Scientist: The target is an ArsR family transcriptional regulator from Hyphomicrobiales.

Target sequence: MPTVVCNSQSIENAAQEIATLLRAVANERRLLILCRLVELGEASVNSLADSIGLSQSALSQHLGKMRDEGLVTYRRESQTSWYRIADARIERLLATLHELYCKPTKRR

Starting nanobody, numbered sequentially: EVQLVESGGGLVQPGGSLTLSCAASGFTFSYYNMAWYRQAPGKKRELVAGISIFDSTKYMDSVKGRFTISRDNAKNSVYLQMNSLRAEDTAVYYCARRDVDPYSPGGPSYSWGQGTLVTVSS

All structures and binding changes here are computed predictions, not measurements.

What does I53T/S56T do to the binder?

Colleague: It gives a predicted loss. Binder Ile53 in CDR2 rests against target Val38 and Ala95, and Ser56 against target Glu39. The variant cannot be placed reliably, so its contacts are unknown, but threonine may cover the nonpolar patch less well than isoleucine.

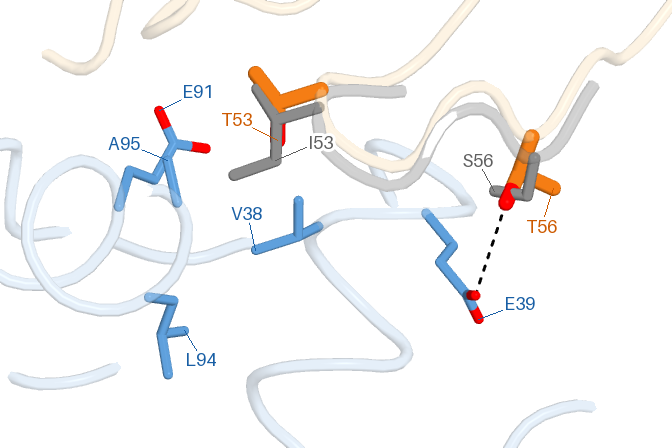
I53T/S56T near target Val38, Glu39 and Ala95, with old side chains gray, new ones orange and target residues blue. Only one of the repeated predictions is pictured each time, with dashes for its possible hydrogen bonds; a bond that most other predictions lack is treated as absent in the text.

Scientist: What about Y31I/I53L?

Colleague: It underperforms in silico. Binder Tyr31 in CDR1 lies against target Arg92 and Ala95, and Ile53 shares that alanine. No dependable pose emerges. Losing the ring or changing the branching could spoil the fit, but the replacements are not separated.

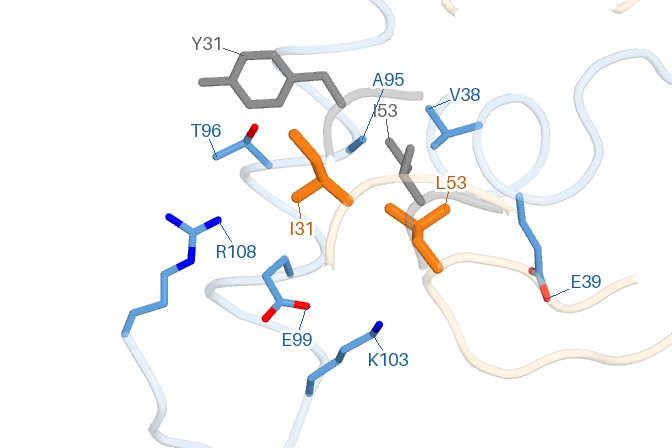
Y31I/I53L near target Val38, Ala95 and Thr96.

Scientist: And N33R?

Colleague: That is predicted to be damaging. Binder Asn33 hydrogen-bonds to the backbone of target Val38. Arginine can also donate hydrogen bonds, but may be too long for these particular surroundings. Where it would sit is uncertain.

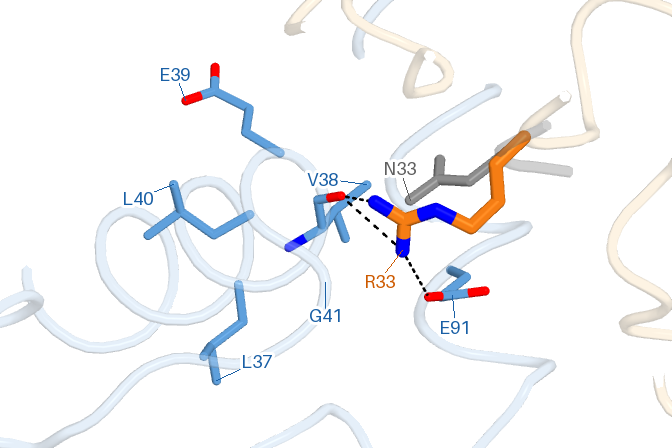
N33R beside target Val38, Glu39, Leu40 and Gly41.

Scientist: How does S104D/P108H fare in CDR3?

Colleague: It is a predicted loss. Binder Ser104 has a backbone hydrogen bond with target Arg84, while Pro108 grazes target Glu42. Aspartate near arginine sounds attractive, but there is no trustworthy pose to support such a pairing.

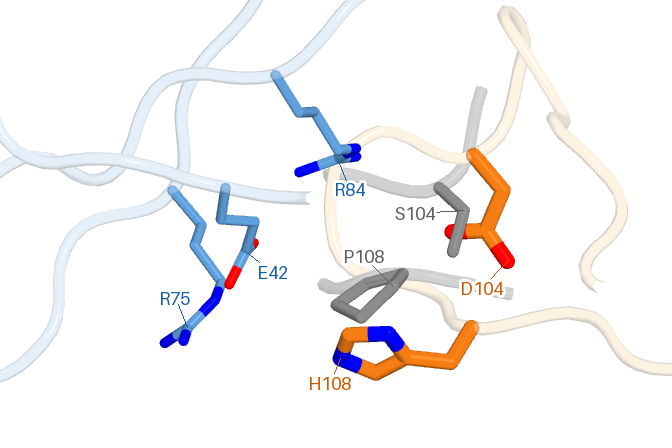
S104D/P108H with target Glu42, Arg75 and Arg84.

Scientist: What happens with F54L/R98Q?

Colleague: The variant underperforms in silico. Binder Phe54 nestles among target Cys35, Val38, Glu39, Leu94 and His98, and binder Arg98 hydrogen-bonds to the backbone of target Gly41. The new contacts are unresolved, though smaller side chains plausibly leave the patch underfilled and the backbone out of reach.

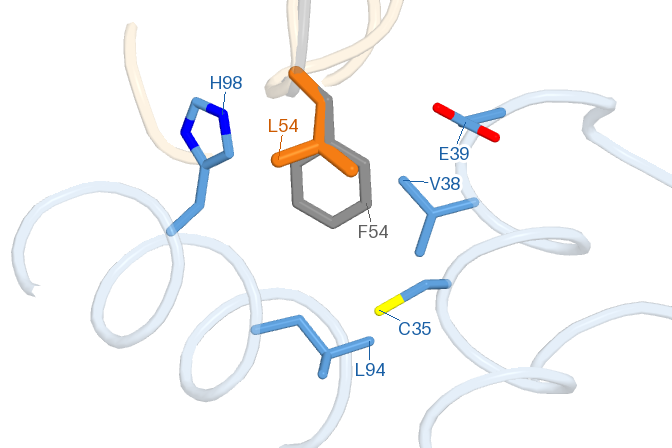
F54L laid onto the parent's pose, with target Cys35, Val38, Leu94 and His98.

Scientist: And K58T alone?

Colleague: It is predicted to be damaging. Binder Lys58 donates a hydrogen bond to the backbone of target Leu40, which this parent sequence may depend on. Threonine is probably too short to make it, and the variant finds no clear placement.

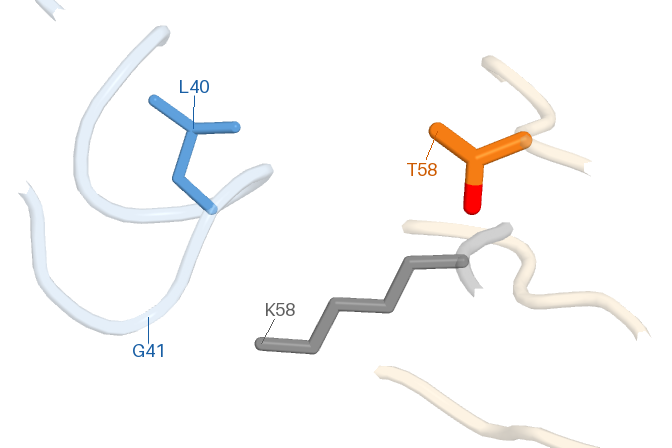
K58T near target Leu40 and Gly41.

Scientist: What does P102Y/G107E give?

Colleague: A predicted loss. Binder Pro102 sits against target Ala86, and Gly107 brushes target Arg75 and Arg84. Replacing both proline and glycine could reshape CDR3, but the pose is too uncertain to tell.

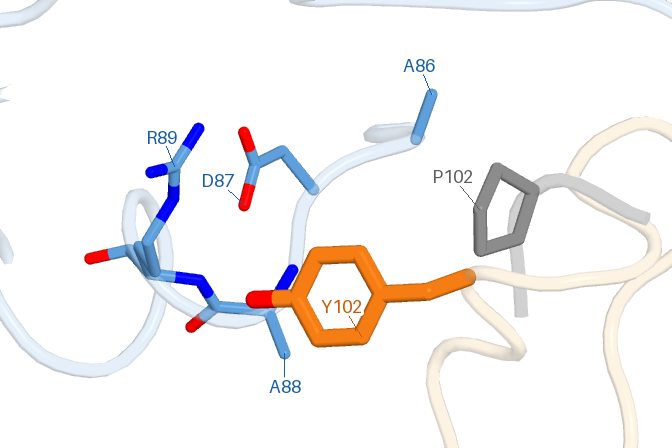
P102Y laid onto the parent's pose, near target Ala86, Asp87 and Arg89.

Scientist: How about I53T by itself?

Colleague: It also underperforms in silico. The binder's contact with target Val38 and Ala95 gives way to an uncertain pose. This replacement is therefore enough to hurt the starting sequence, perhaps by removing nonpolar surface it relies on.

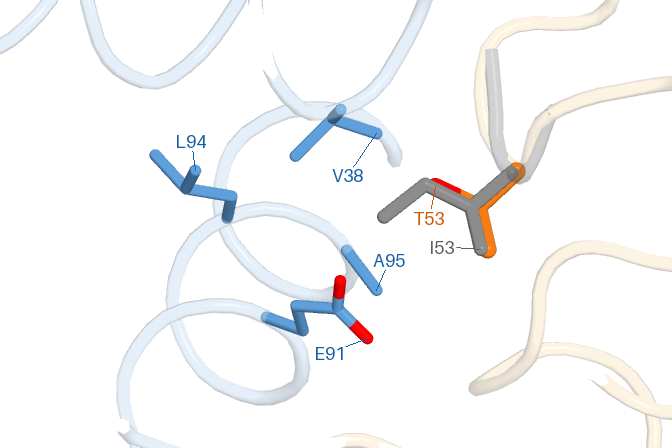
I53T laid onto the parent's pose, near target Val38 and Ala95.

Scientist: And S52R/S104N?

Colleague: The pair is predicted to be damaging, so the start remains the parent sequence. Binder Ser52 skims target Val38 and Glu39, where arginine may be crowded, and replacing Ser104 might disturb the backbone bond with target Arg84. No reliable structure settles either idea.

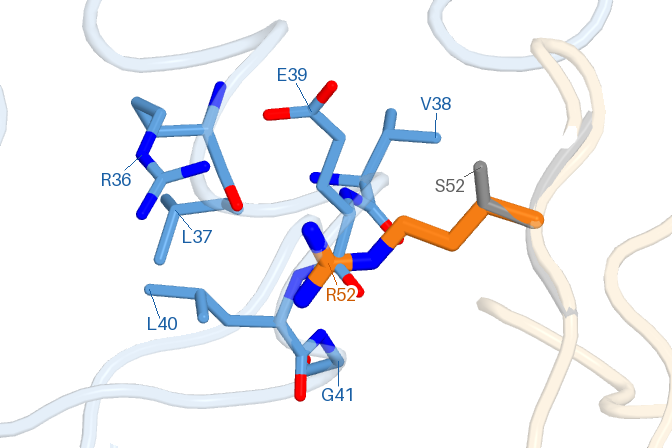
S52R laid onto the parent's pose, beside target Val38 and Glu39.

Scientist: What comes of N33R/I53T/P102R?

Colleague: It outperforms in silico and becomes the parent sequence. Binder Arg33 hydrogen-bonds to the target backbone at Glu39 as well as Val38, and leans on Gly41. Thr53 keeps only a faint touch on target Val38 and Ala95. Where proline met target Ala86, Arg102 forms a salt bridge with target Asp87, although the target's like-charged Arg89 is close. Binder Ser56 also gains a hydrogen bond to the Glu39 backbone, and Pro108 settles against target Arg84.

N33R and I53T were each predicted losses alone. P102R may compensate for them, or the replacements may fit only together; no variant tests P102R alone.

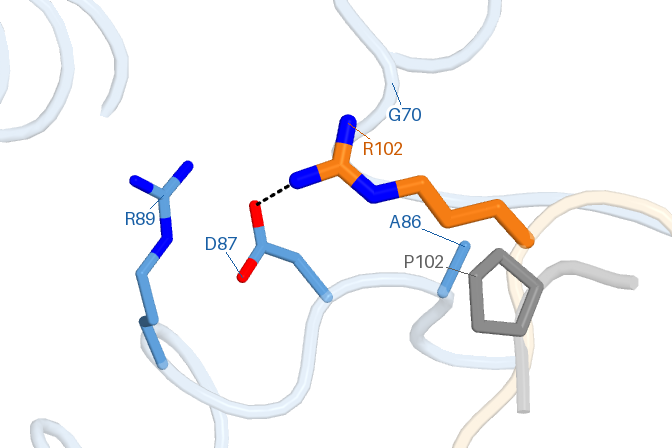
P102R with target Ala86, Asp87 and Arg89.

Scientist: What does K58T do on this parent sequence?

Colleague: Here it brings a predicted gain and is carried forward. Binder Thr58 gives up lysine's hydrogen bond to target Leu40 and only grazes that residue and Glu39. Binder Ser56 loses its backbone bond to Glu39 too. These contacts do not explain the gain, but the reversal shows how much a replacement depends on its background.

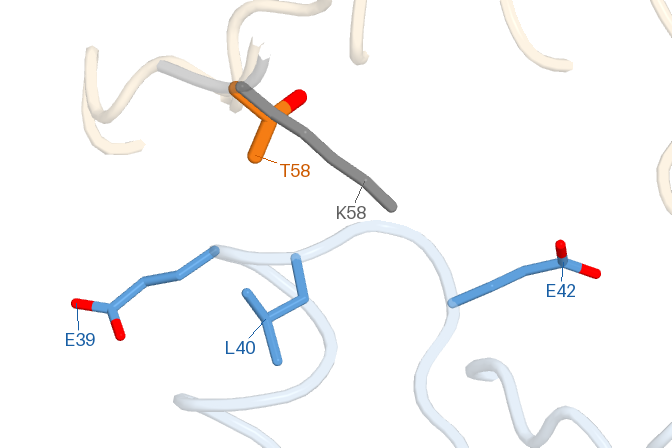
K58T near target Glu39, Leu40 and Glu42.

Scientist: How does F54L/R102Q/G106P compare?

Colleague: It suffers a large predicted loss. In the parent, binder Phe54 covers the patch around target Val38 and Leu94, Arg102 pairs backbone to backbone with target Ala86, and Gly106 lightly meets target Arg75. With no credible new pose, the lost ring, lost charge and stiffened loop are all candidates.

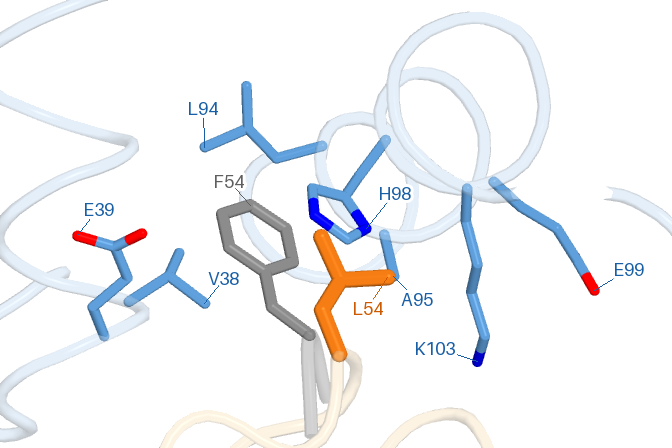
F54L laid onto the parent's pose, with target Val38, Leu94, Ala95 and His98.

Scientist: And R102N on its own?

Colleague: It is predicted to be severely damaging. Asparagine could in principle keep the backbone bond to target Ala86 and relieve repulsion from target Arg89, yet the binder has no settled placement. Arginine's reach and charge near target Asp87 probably matter more than that repulsion.

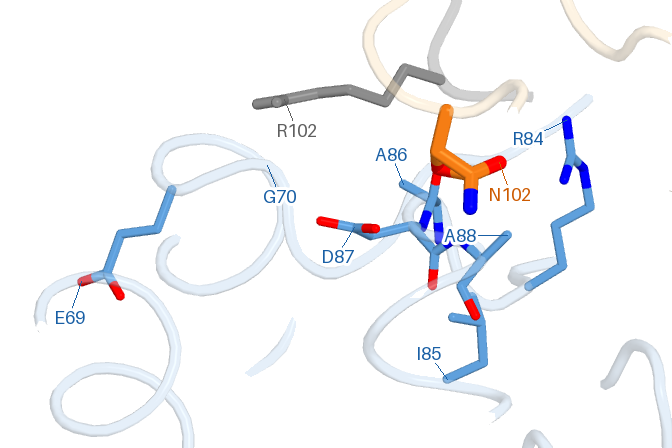
R102N near target Arg84, Ala86 and Asp87.

Scientist: What about S56F?

Colleague: It underperforms by a wide margin in silico. Binder Ser56 lies against target Glu39. The new ring cannot be located with confidence, but a bulky nonpolar group may be a poor neighbor for that glutamate.

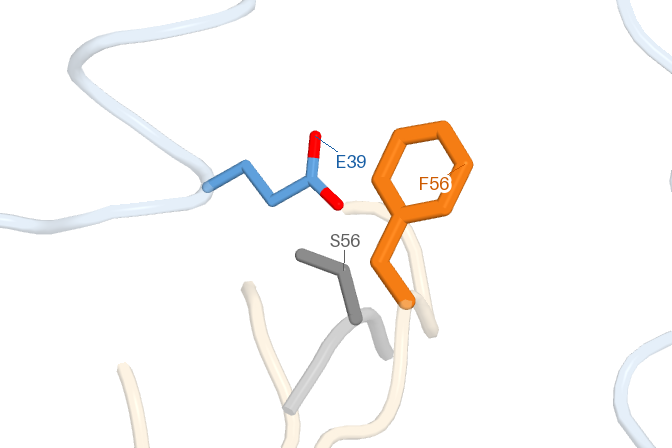
S56F beside target Glu39.

Scientist: And S56T at the same position?

Colleague: That is predicted to be tolerated, with essentially no change, and the parent sequence keeps serine. Threonine, still small and polar, preserves the contact with target Glu39. Binder Arg98 stops pressing against target Gly41 and binder Asp101 loses a salt bridge with target Arg84, without evident net cost.

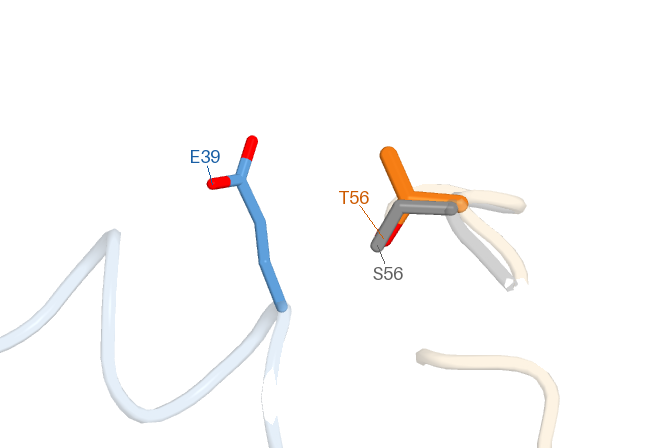
S56T beside target Glu39.

Scientist: What is the result of D55G/D101L?

Colleague: A large predicted loss. Binder Asp55 and Asp101 form salt bridges with target Lys103 and Arg84, respectively. Both charges disappear, and the pose becomes uncertain. The Asp101 bridge lapsed harmlessly with S56T, so losing Asp55 or altering the loops may matter more.

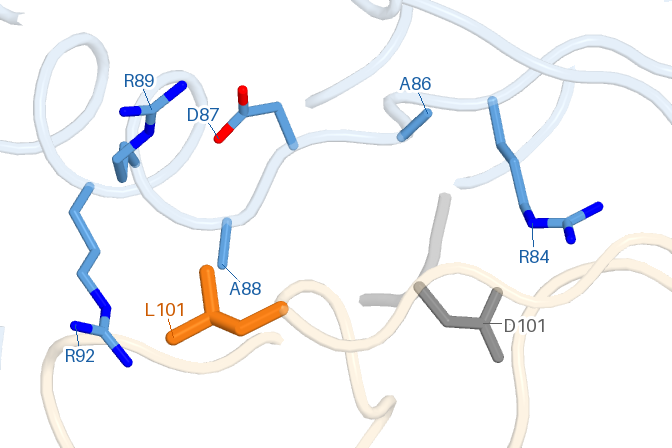
D101L laid onto the parent's pose, near target Arg84, Ala86 and Asp87.

Scientist: How does R33I do?

Colleague: It is predicted to be highly damaging. Binder Arg33 hydrogen-bonds to the backbone of target Val38 and Glu39, where a helix ends. Such ends expose carbonyl oxygens, to which an isoleucine side chain can donate nothing. That is a likely cause, though the variant's contacts are undetermined.

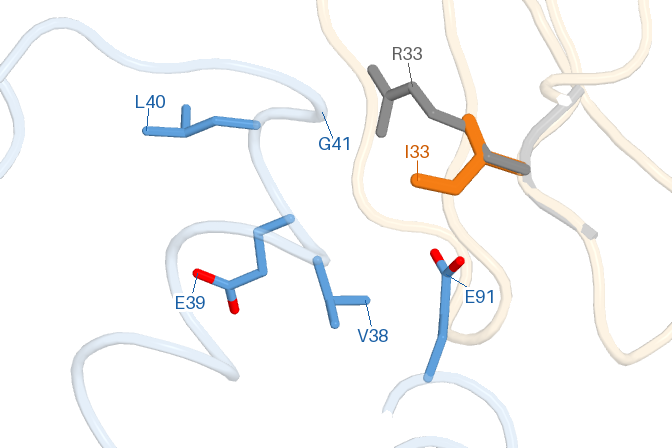
R33I laid onto the parent's pose, with target Val38, Glu39 and Gly41.

Scientist: And Y32D/R33Y/S52M?

Colleague: This variant underperforms heavily in silico. It replaces binder Tyr32, which hydrogen-bonds to target Arg92, along with Arg33 and Ser52, which both engage target Val38 and Glu39. No convincing pose results. Lost hydrogen bonds or crowding could be responsible, and the blame cannot be divided.

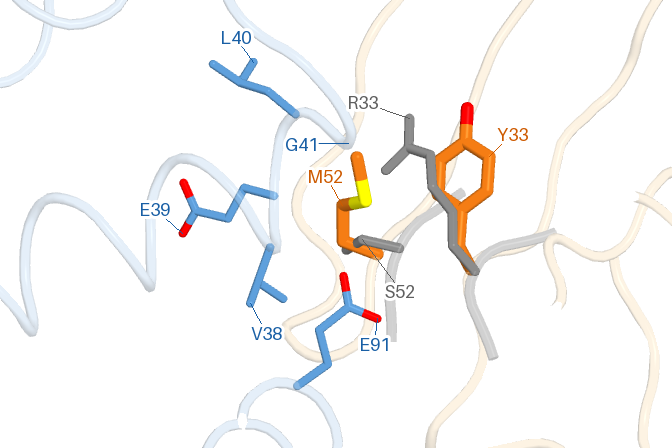
R33Y/S52M near target Val38, Glu39 and Leu40.

Scientist: What does S30R/T57A do?

Colleague: It yields a predicted gain, and both replacements are kept. Binder Ser30 had no lasting contact, whereas Arg30 reaches target Glu99 to form a salt bridge. Binder position 57 has no stable partner before or after. Binder Arg33 adds a hydrogen bond to the backbone of target Leu40, Thr58 settles against that leucine, and the bridge from Asp101 to target Arg84 is lost. The new charge pair is a plausible cause, but T57A may contribute indirectly.

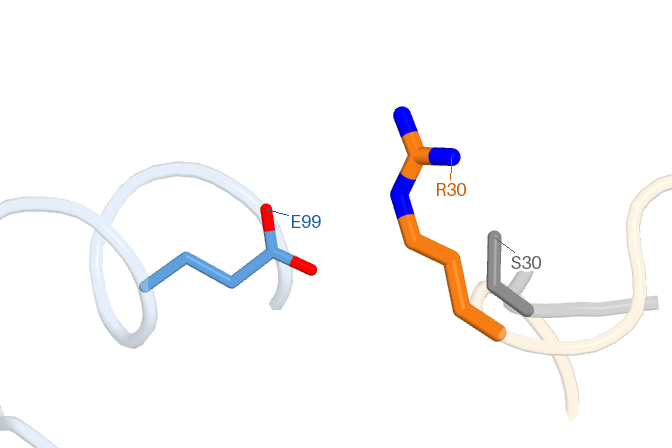
S30R with target Glu99.

Scientist: Which design is best overall?

Colleague: That one, carrying S30R/N33R/I53T/T57A/K58T/P102R. It shows a large predicted gain over the start, with moderate confidence in the modelled interface.

Final sequence: EVQLVESGGGLVQPGGSLTLSCAASGFTFRYYRMAWYRQAPGKKRELVAGISTFDSATYMDSVKGRFTISRDNAKNSVYLQMNSLRAEDTAVYYCARRDVDRYSPGGPSYSWGQGTLVTVSS

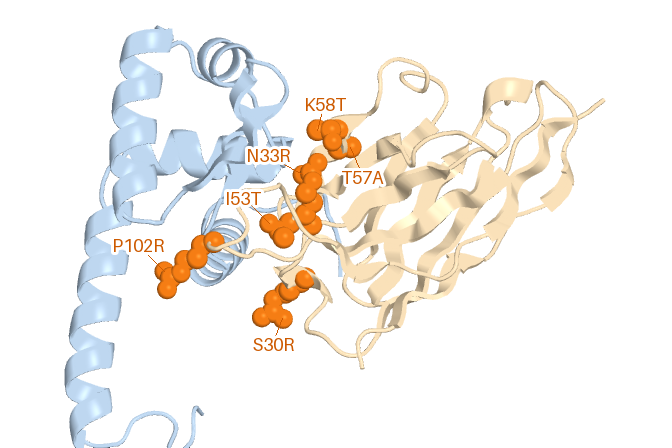
The whole final complex, with the target pale blue, the binder pale orange and side chains that differ from the start as orange spheres.

Scientist: So what does this target want from a binder?

Colleague: The predictions favor long, positive side chains at three binder positions: Arg33 for the target backbone from Val38 to Leu40, Arg102 beside target Ala86 and Asp87, and, less certainly, Arg30 opposite target Glu99. They also favor keeping the aromatic Phe54 on the target patch around Val38, Leu94 and His98, although it was replaced only alongside other residues. Binder position 56, next to target Glu39, suits a small polar residue, and position 52 may too.

Around these, the model retains binder Tyr31 and Tyr32 at target Arg92, Arg98 at target Gly41 and Glu91, and Val100 along target Ala86 to Ala88. Binder Ser104, Gly107 and Pro108 gather around target Arg84.

The predictions argue against a bulky ring at binder position 56, isoleucine at 33, shortening Arg102 to a neutral amide, or removing Asp55 and Asp101 together. They also favor judging replacements in context, since N33R, I53T and K58T each underperform on the starting sequence, yet all belong to the best design.